Interviewer: The target is a bacterial 2Fe-2S iron-sulfur cluster binding domain-containing protein, with this sequence: MALVLLKDDQISVKASVGTTMRKVAQATGASMEFGCRVGDCATCVATVERGMEYLSPLTEKERKAMSLIENADEKMRLMCQCSVISEEGEIEISYIHSC

The starting design is a 94-residue minibinder: SMRNEMRRLVRKIIELKNIALRYISRLEAMPGLSPEKRRIVRALKREAKEISRKKKRRAAEFNRSPATAGLMIKRMKSLARALKIIIQKLKKLQ

Predicted structure:
Amino acid sequence: MALVLLKDDQISVKASVGTTMRKVAQATGASMEFGCRVGDCATCVATVERGMEYLSPLTEKERKAMSLIENADEKMRLMCQCSVISEEGEIEISYIHSC
Amino acid sequence: SMRNEMRRLVRKIIELKNIALRYISRLEAMPGLSPEKRRIVRALKREAKEISRKKKRRAAEFNRSPATAGLMIKRMKSLARALKIIIQKLKKLQ
């Protein structure tokens, strides 16, 4: 299982292949909030500090949702739209940075 | 104090929601908005309303449970961030 580090809550958890990052955050009680039901919004946006290669690639749906975010960078992902795809590795996520 | 921070966050979220609703109202009144953009506006409106419901629940839990007060502060900050992002998306749709 890949190791997921939820940096802002200092939570470390193993996640199996196919687990969405939303599910990881909700199962651990992390302070990350999720607003949308279908991935059309950016309320679950987080920064993948490292380990992007262990997450599912961006879909066109996610790219369209992300295109509406001012100042989005290449490390930002929608946590409801990405899943663990590796049986190994470390994925570091931050989400309560300055607004 | 944590109580003062919670009050500040609640007020901030109300302010941000009002800003979002003003953008939403303008977009809903635009005669030339594409069907794709109309779907996005509807989704963002639903999310702003859900954030308002979550704000009430997090504030209630803060008042009820000292053990989770710090977590409720963090969750309120996440809700404020979510509204700021919703506003950014609404601005780009205009």

Where do the two meet?

Designer: The structures and binding outcomes here are all computed, not measured. Binder helices 2 and 3 lie against target loops spanning G29 to C36 and D40 to T43. Helix 3 also reaches the target's V45 on a strand, L68 on a helix, and the tail beginning at Y95. Each candidate is built on the working design, the best so far, and compared with it.

Interviewer: What happens with K89I, on helix 3?

Designer: The lysine hydrogen-bonds to the backbone of target D40 and A65 and rests against C41, A42 and L68. Replacing it is predicted to boost binding, so K89I enters the working design. Isoleucine gives up the hydrogen bonds but still meets target C41 and L68. These nonpolar neighbours probably suit a hydrocarbon better than a charged group, which is costly to take out of water.

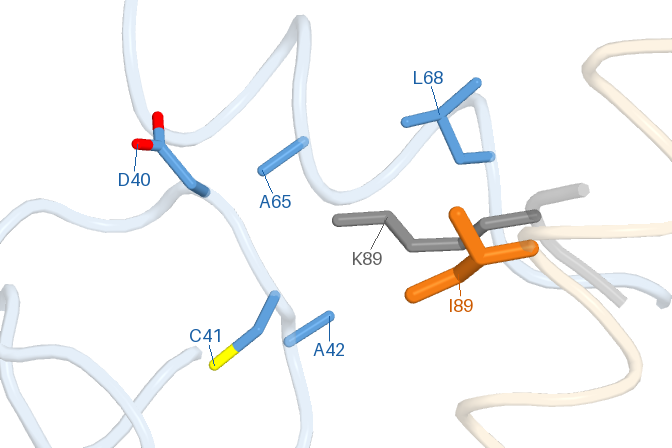
K89I with target D40, C41, A42, A65 and L68, showing the old side chain in gray, the new in orange and target residues in blue. Throughout, dashed lines are the polar contacts of just the one model drawn; the discussion ignores those that don't recur across predictions.

Interviewer: And R75A, earlier in that helix?

Designer: The arginine lies against target S31 and hydrogen-bonds to the backbone of G29. This candidate underperforms in silico and is set aside. Alanine only grazes target S31 and E33, and its methyl group cannot form a hydrogen bond, so the loss of polar reach is a likely cause.

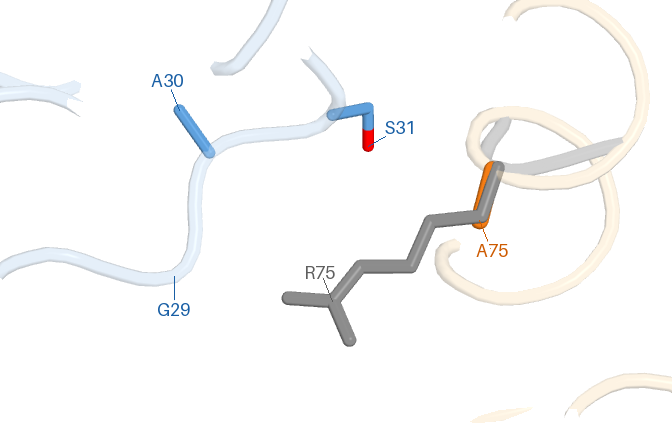
R75A beside target G29, A30 and S31.

Interviewer: What does A80D do?

Designer: This helix 3 alanine touches C99, at the end of the target sequence. Predicted binding is essentially unchanged, and alanine stays. Aspartate hardly reaches target C99, which suggests that this contact matters little.

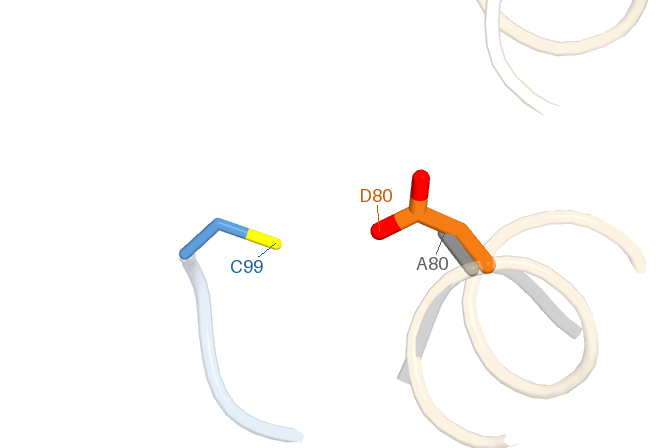
A80D near target C99.

Interviewer: How about L44F, on helix 2?

Designer: The leucine sits against target C41. The candidate is predicted to bind about equally well, so leucine remains. Phenylalanine covers the same cysteine, and the larger ring apparently adds little to the nonpolar contact already there.

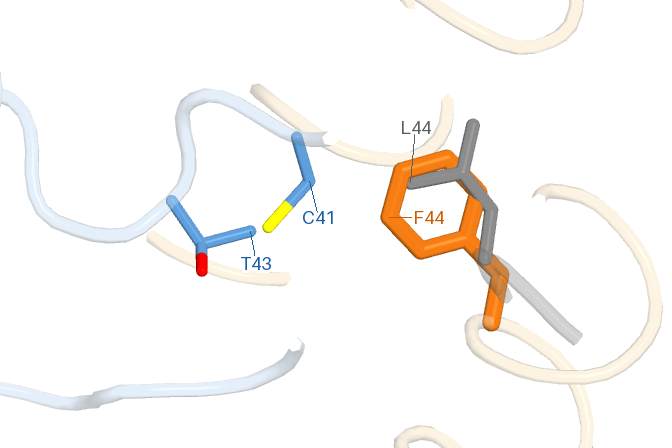
L44F with target C41 and T43.

Interviewer: What comes of the pair L44Y/R75H?

Designer: Binder L44 touches target C41, while binder R75 engages target G29 and S31. The pair performs on a par with the working design in silico and is not kept. Tyrosine retains the C41 contact and hydrogen-bonds to the backbone of target D40. Histidine touches target S31 and trades the G29 bond for one to E33. It may be a workable polar substitute, though the two mutations could also be offsetting each other.

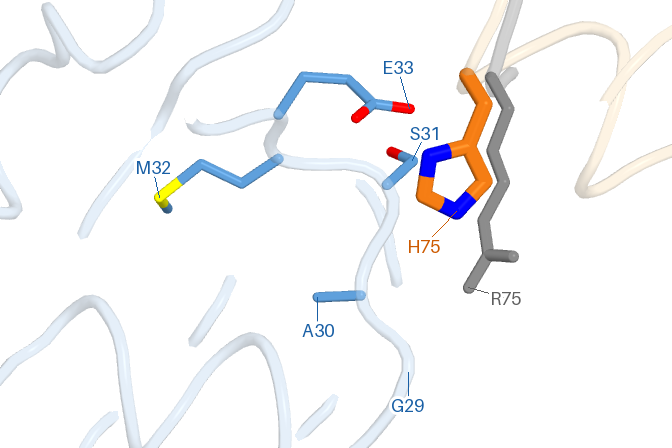
R75H beside the target stretch from G29 to E33.

Interviewer: And L16R/K74R?

Designer: Binder L16, on helix 1, has no lasting contact with the target, and K74, on helix 3, hydrogen-bonds to the backbone of target D8. This candidate outperforms in silico, and both mutations join the working design. R16 reaches the backbone of target C99 with a hydrogen bond, while R74 forms a salt bridge with target D9 and leans on I96. Arginine's length and broad charged tip plausibly help, but neither mutation can take the credit alone.

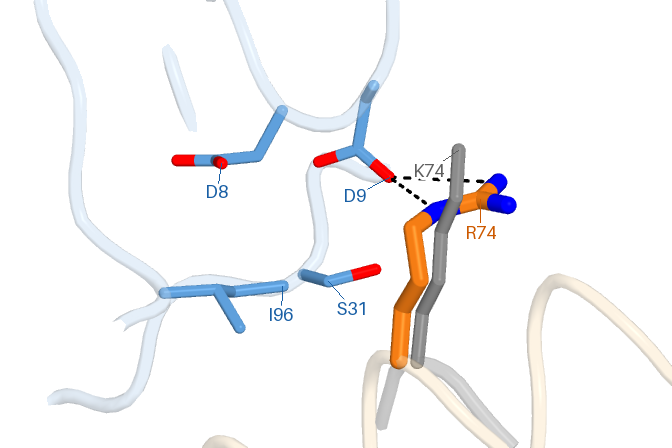
K74R among target D8, D9, S31 and I96.

Interviewer: How does K77H/K92V fare?

Designer: Both lysines are on helix 3, K77 against target I96 and C99, and K92 against target L68. The pair is predicted to diminish binding and is dropped. Histidine keeps I96 but loses C99, valine still touches L68, and binder R16 loses its bond to target C99. A looser hold on the target's tail may be responsible, although the valine's effect cannot be separated out.

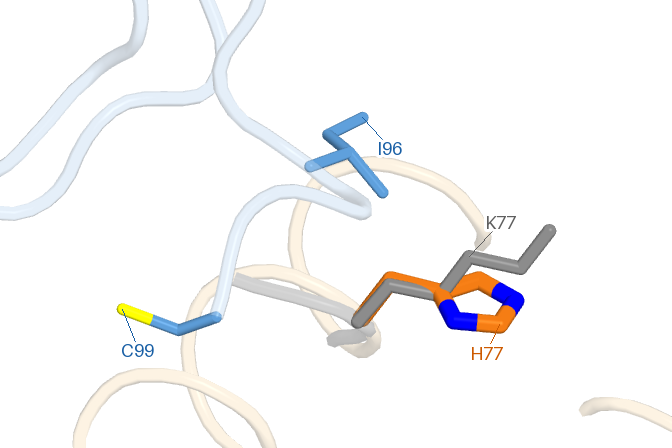
K77H with target I96 and C99.

Interviewer: What about R75L?

Designer: The arginine still bonds to the backbone of target G29 and touches S31. With leucine, the design is predicted to bind worse, so arginine stays. Leucine preserves the S31 contact but offers no side-chain hydrogen bond. Taken with alanine and histidine, this suggests that the position needs a polar group able to reach the target loop.

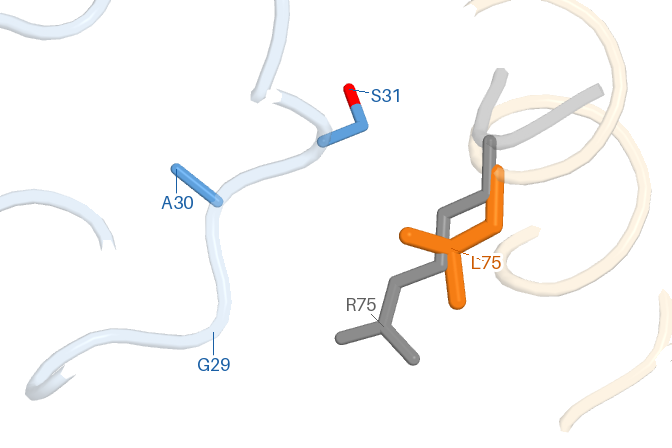
R75L next to target G29, A30 and S31.

Interviewer: What is the effect of A43S?

Designer: This helix 2 alanine only brushes target D40. The mutation makes no appreciable difference in silico and is left out. Serine skims target C36 and D40, and its hydroxyl seems to find no steady partner.

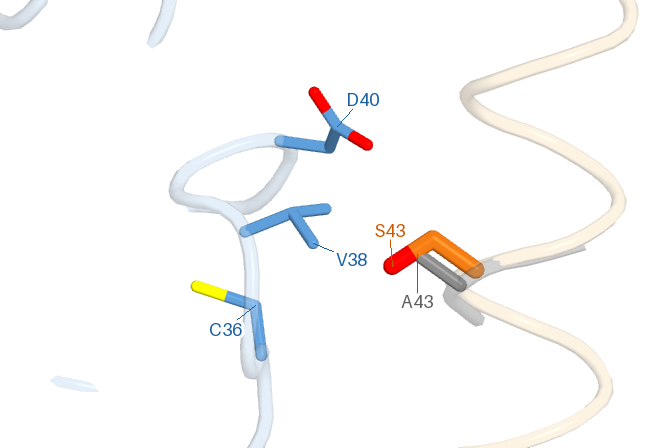
A43S near target C36, V38 and D40.

Interviewer: And S78N, on helix 3?

Designer: The serine hydrogen-bonds to the backbone of target S31. The candidate underperforms in silico, so serine is retained. Asparagine keeps that bond and adds contact with target E33, but binder R81 no longer nestles against target V45 and Y95. The larger side chain may be unsettling its neighbour one helical turn away.

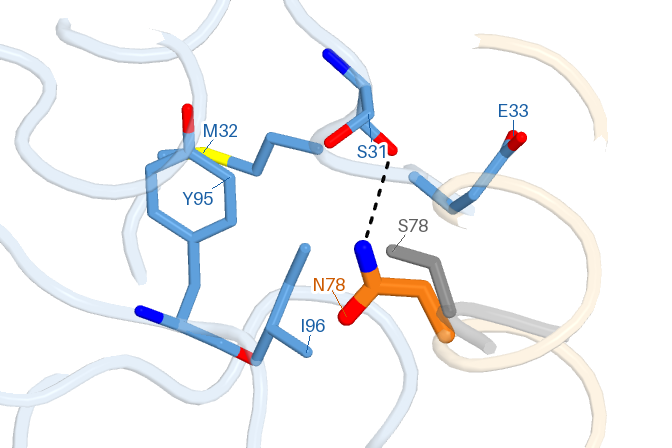
S78N with target S31, M32, E33, Y95 and I96.

Interviewer: Where does I85R lead?

Designer: This helix 3 isoleucine covers target A42, T43 and V45. The mutation is predicted to diminish binding and is not adopted. Arginine still meets A42 and V45 but loses T43, while binder R81 slips off target V45 and binder I86 off target T43. A long, charged side chain probably fits this largely nonpolar patch poorly.

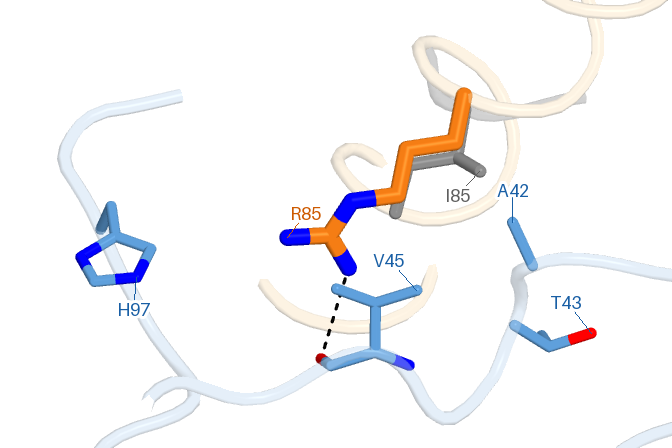
I85R among target A42, T43, V45 and H97.

Interviewer: What about I86H, next door?

Designer: The isoleucine rests on target T43. This candidate is predicted to bind far better, and I86H goes into the working design. Histidine hydrogen-bonds to target T43 and to the backbone of C41. Its ring nitrogens can donate and accept hydrogen bonds, so it likely satisfies polar groups that isoleucine could only cover. Helix 2 contacts shift too: binder E47 exchanges its bond to target T43 for one to the C36 backbone, and binder R39 meets target D40, though near the like charge of target K61.

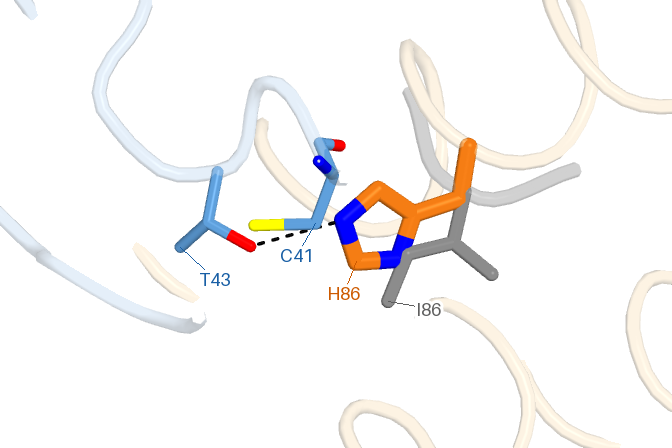
I86H beside target C41 and T43.

Interviewer: How does I40Y compare?

Designer: On helix 2, the isoleucine makes only glancing contact with target D40 and L68. Predicted binding holds level, and the working design is unchanged. Tyrosine settles against target D40, A65 and L68, so the contacts alone do not explain the lack of benefit.

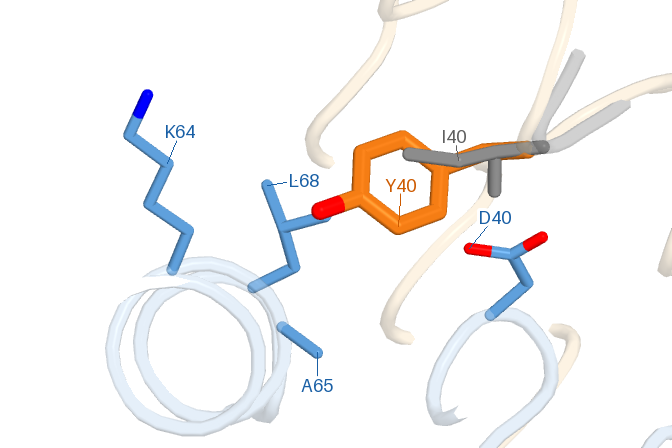
I40Y with target D40, K64, A65 and L68.

Interviewer: And I85V?

Designer: In the current working design, the isoleucine touches target V45 and I69. The candidate is predicted to bind about as well and is not carried forward. Valine reaches the same residues. Set beside the arginine result, this suggests that a branched nonpolar side chain matters more here than its exact length.

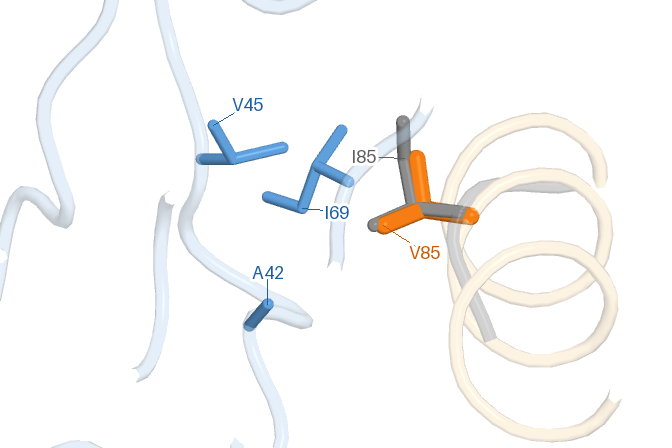
I85V near target A42, V45 and I69.

Interviewer: What does L44E do?

Designer: The leucine still lies against target C41. With glutamate, the design is predicted to bind far worse, so leucine stays. Glutamate finds no stable target contact, binder R39 no longer rests on target D40, and binder E47 loses its bond to target C36. The mutation removes nonpolar cover from the cysteine, and its negative charge may also repel the nearby target D40.

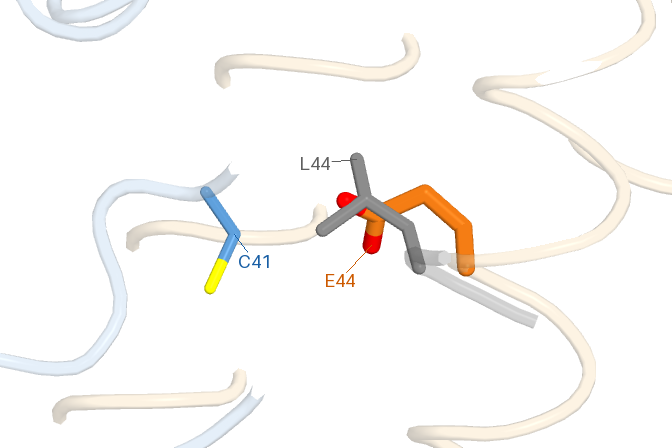
L44E beside target C41.

Interviewer: What about L44Y by itself?

Designer: It replaces that same leucine on target C41. The candidate underperforms in silico and is set aside. Tyrosine keeps the contact and hydrogen-bonds to the backbone of target A42, but binder H86 loses its bond to target C41. Phenylalanine, and tyrosine paired with R75H, are tolerated when binder position 86 is isoleucine, so a bulky ring may interfere specifically with the histidine.

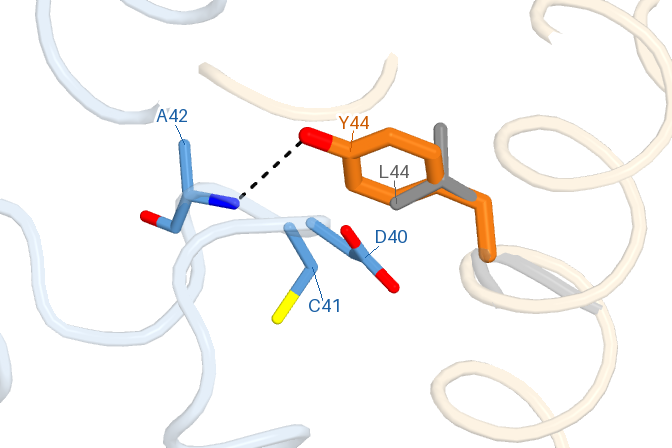
L44Y with target D40, C41 and A42.

Interviewer: How does R74K/L93M turn out?

Designer: On helix 3, R74 forms a salt bridge with target D9 and touches I96, while L93 meets target L68. The pair is predicted to diminish binding and is not kept. Lysine and methionine preserve those contacts, and lysine adds a bond to the backbone of target D8. Elsewhere, binder R75 gains a salt bridge with target E33, while binder R81 and Q88 lose bonds to the target backbone at H97 and E70. These mixed changes give no clear explanation, and neither mutation can be blamed alone.

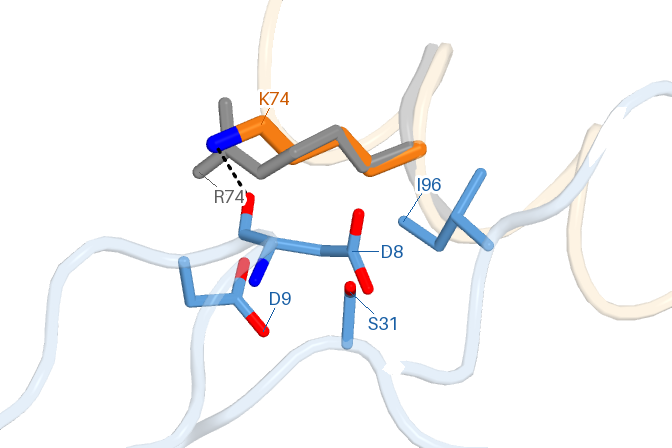
R74K among target D8, D9, S31 and I96.

Interviewer: Which design ranks highest overall?

Designer: The one carrying L16R/K74R/I86H/K89I. It is predicted to bind far better than the start, and its interface is modelled with confidence. Its sequence is: SMRNEMRRLVRKIIERKNIALRYISRLEAMPGLSPEKRRIVRALKREAKEISRKKKRRAAEFNRSPATAGLMIRRMKSLARALKIHIQILKKLQ

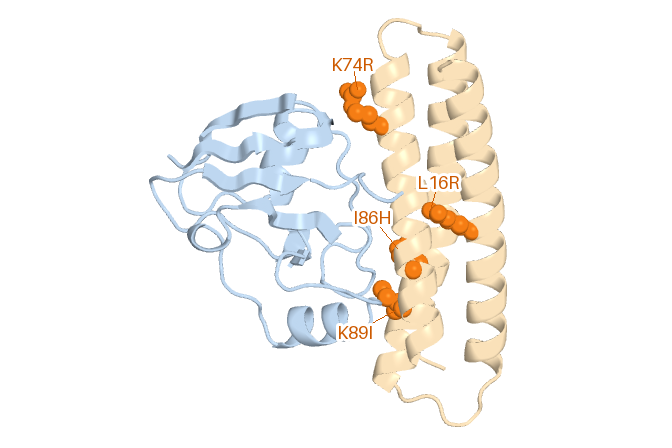
The final complex, with the target in pale blue, the binder in pale orange and side chains that differ from the start as orange spheres.

Interviewer: So what does this target want from a binder?

Designer: The predictions favor hydrogen bonds to its loops, flanked by nonpolar contacts. The clearest gain comes from histidine at binder position 86, facing target C41 and T43. Around it, they favor leucine at 44 against target C41, isoleucine or valine at 85 against target V45 and I69, and isoleucine over lysine at 89 beside target L68.

Farther along, the preferred side chains are polar: arginine at binder 75 and a small serine at 78, bonding to the target backbone at G29 and S31. Arginines at 16 and 74 are favored as a pair, reaching target C99 and D9. The modelled interface also includes salt bridges from binder K54 and R58 to target E33, and bonds from binder E47 and R81 to the target backbone, though no candidate tests those positions.

Above all, the predictions argue against glutamate at binder 44. They also disfavor tyrosine there alongside H86, arginine at 85, alanine or leucine at 75, asparagine at 78, and the pairs K77H/K92V and R74K/L93M. Extra contact alone, as at binder 40, brings no predicted gain, so the favored side chain is one that matches the local target chemistry and leaves room for its neighbours.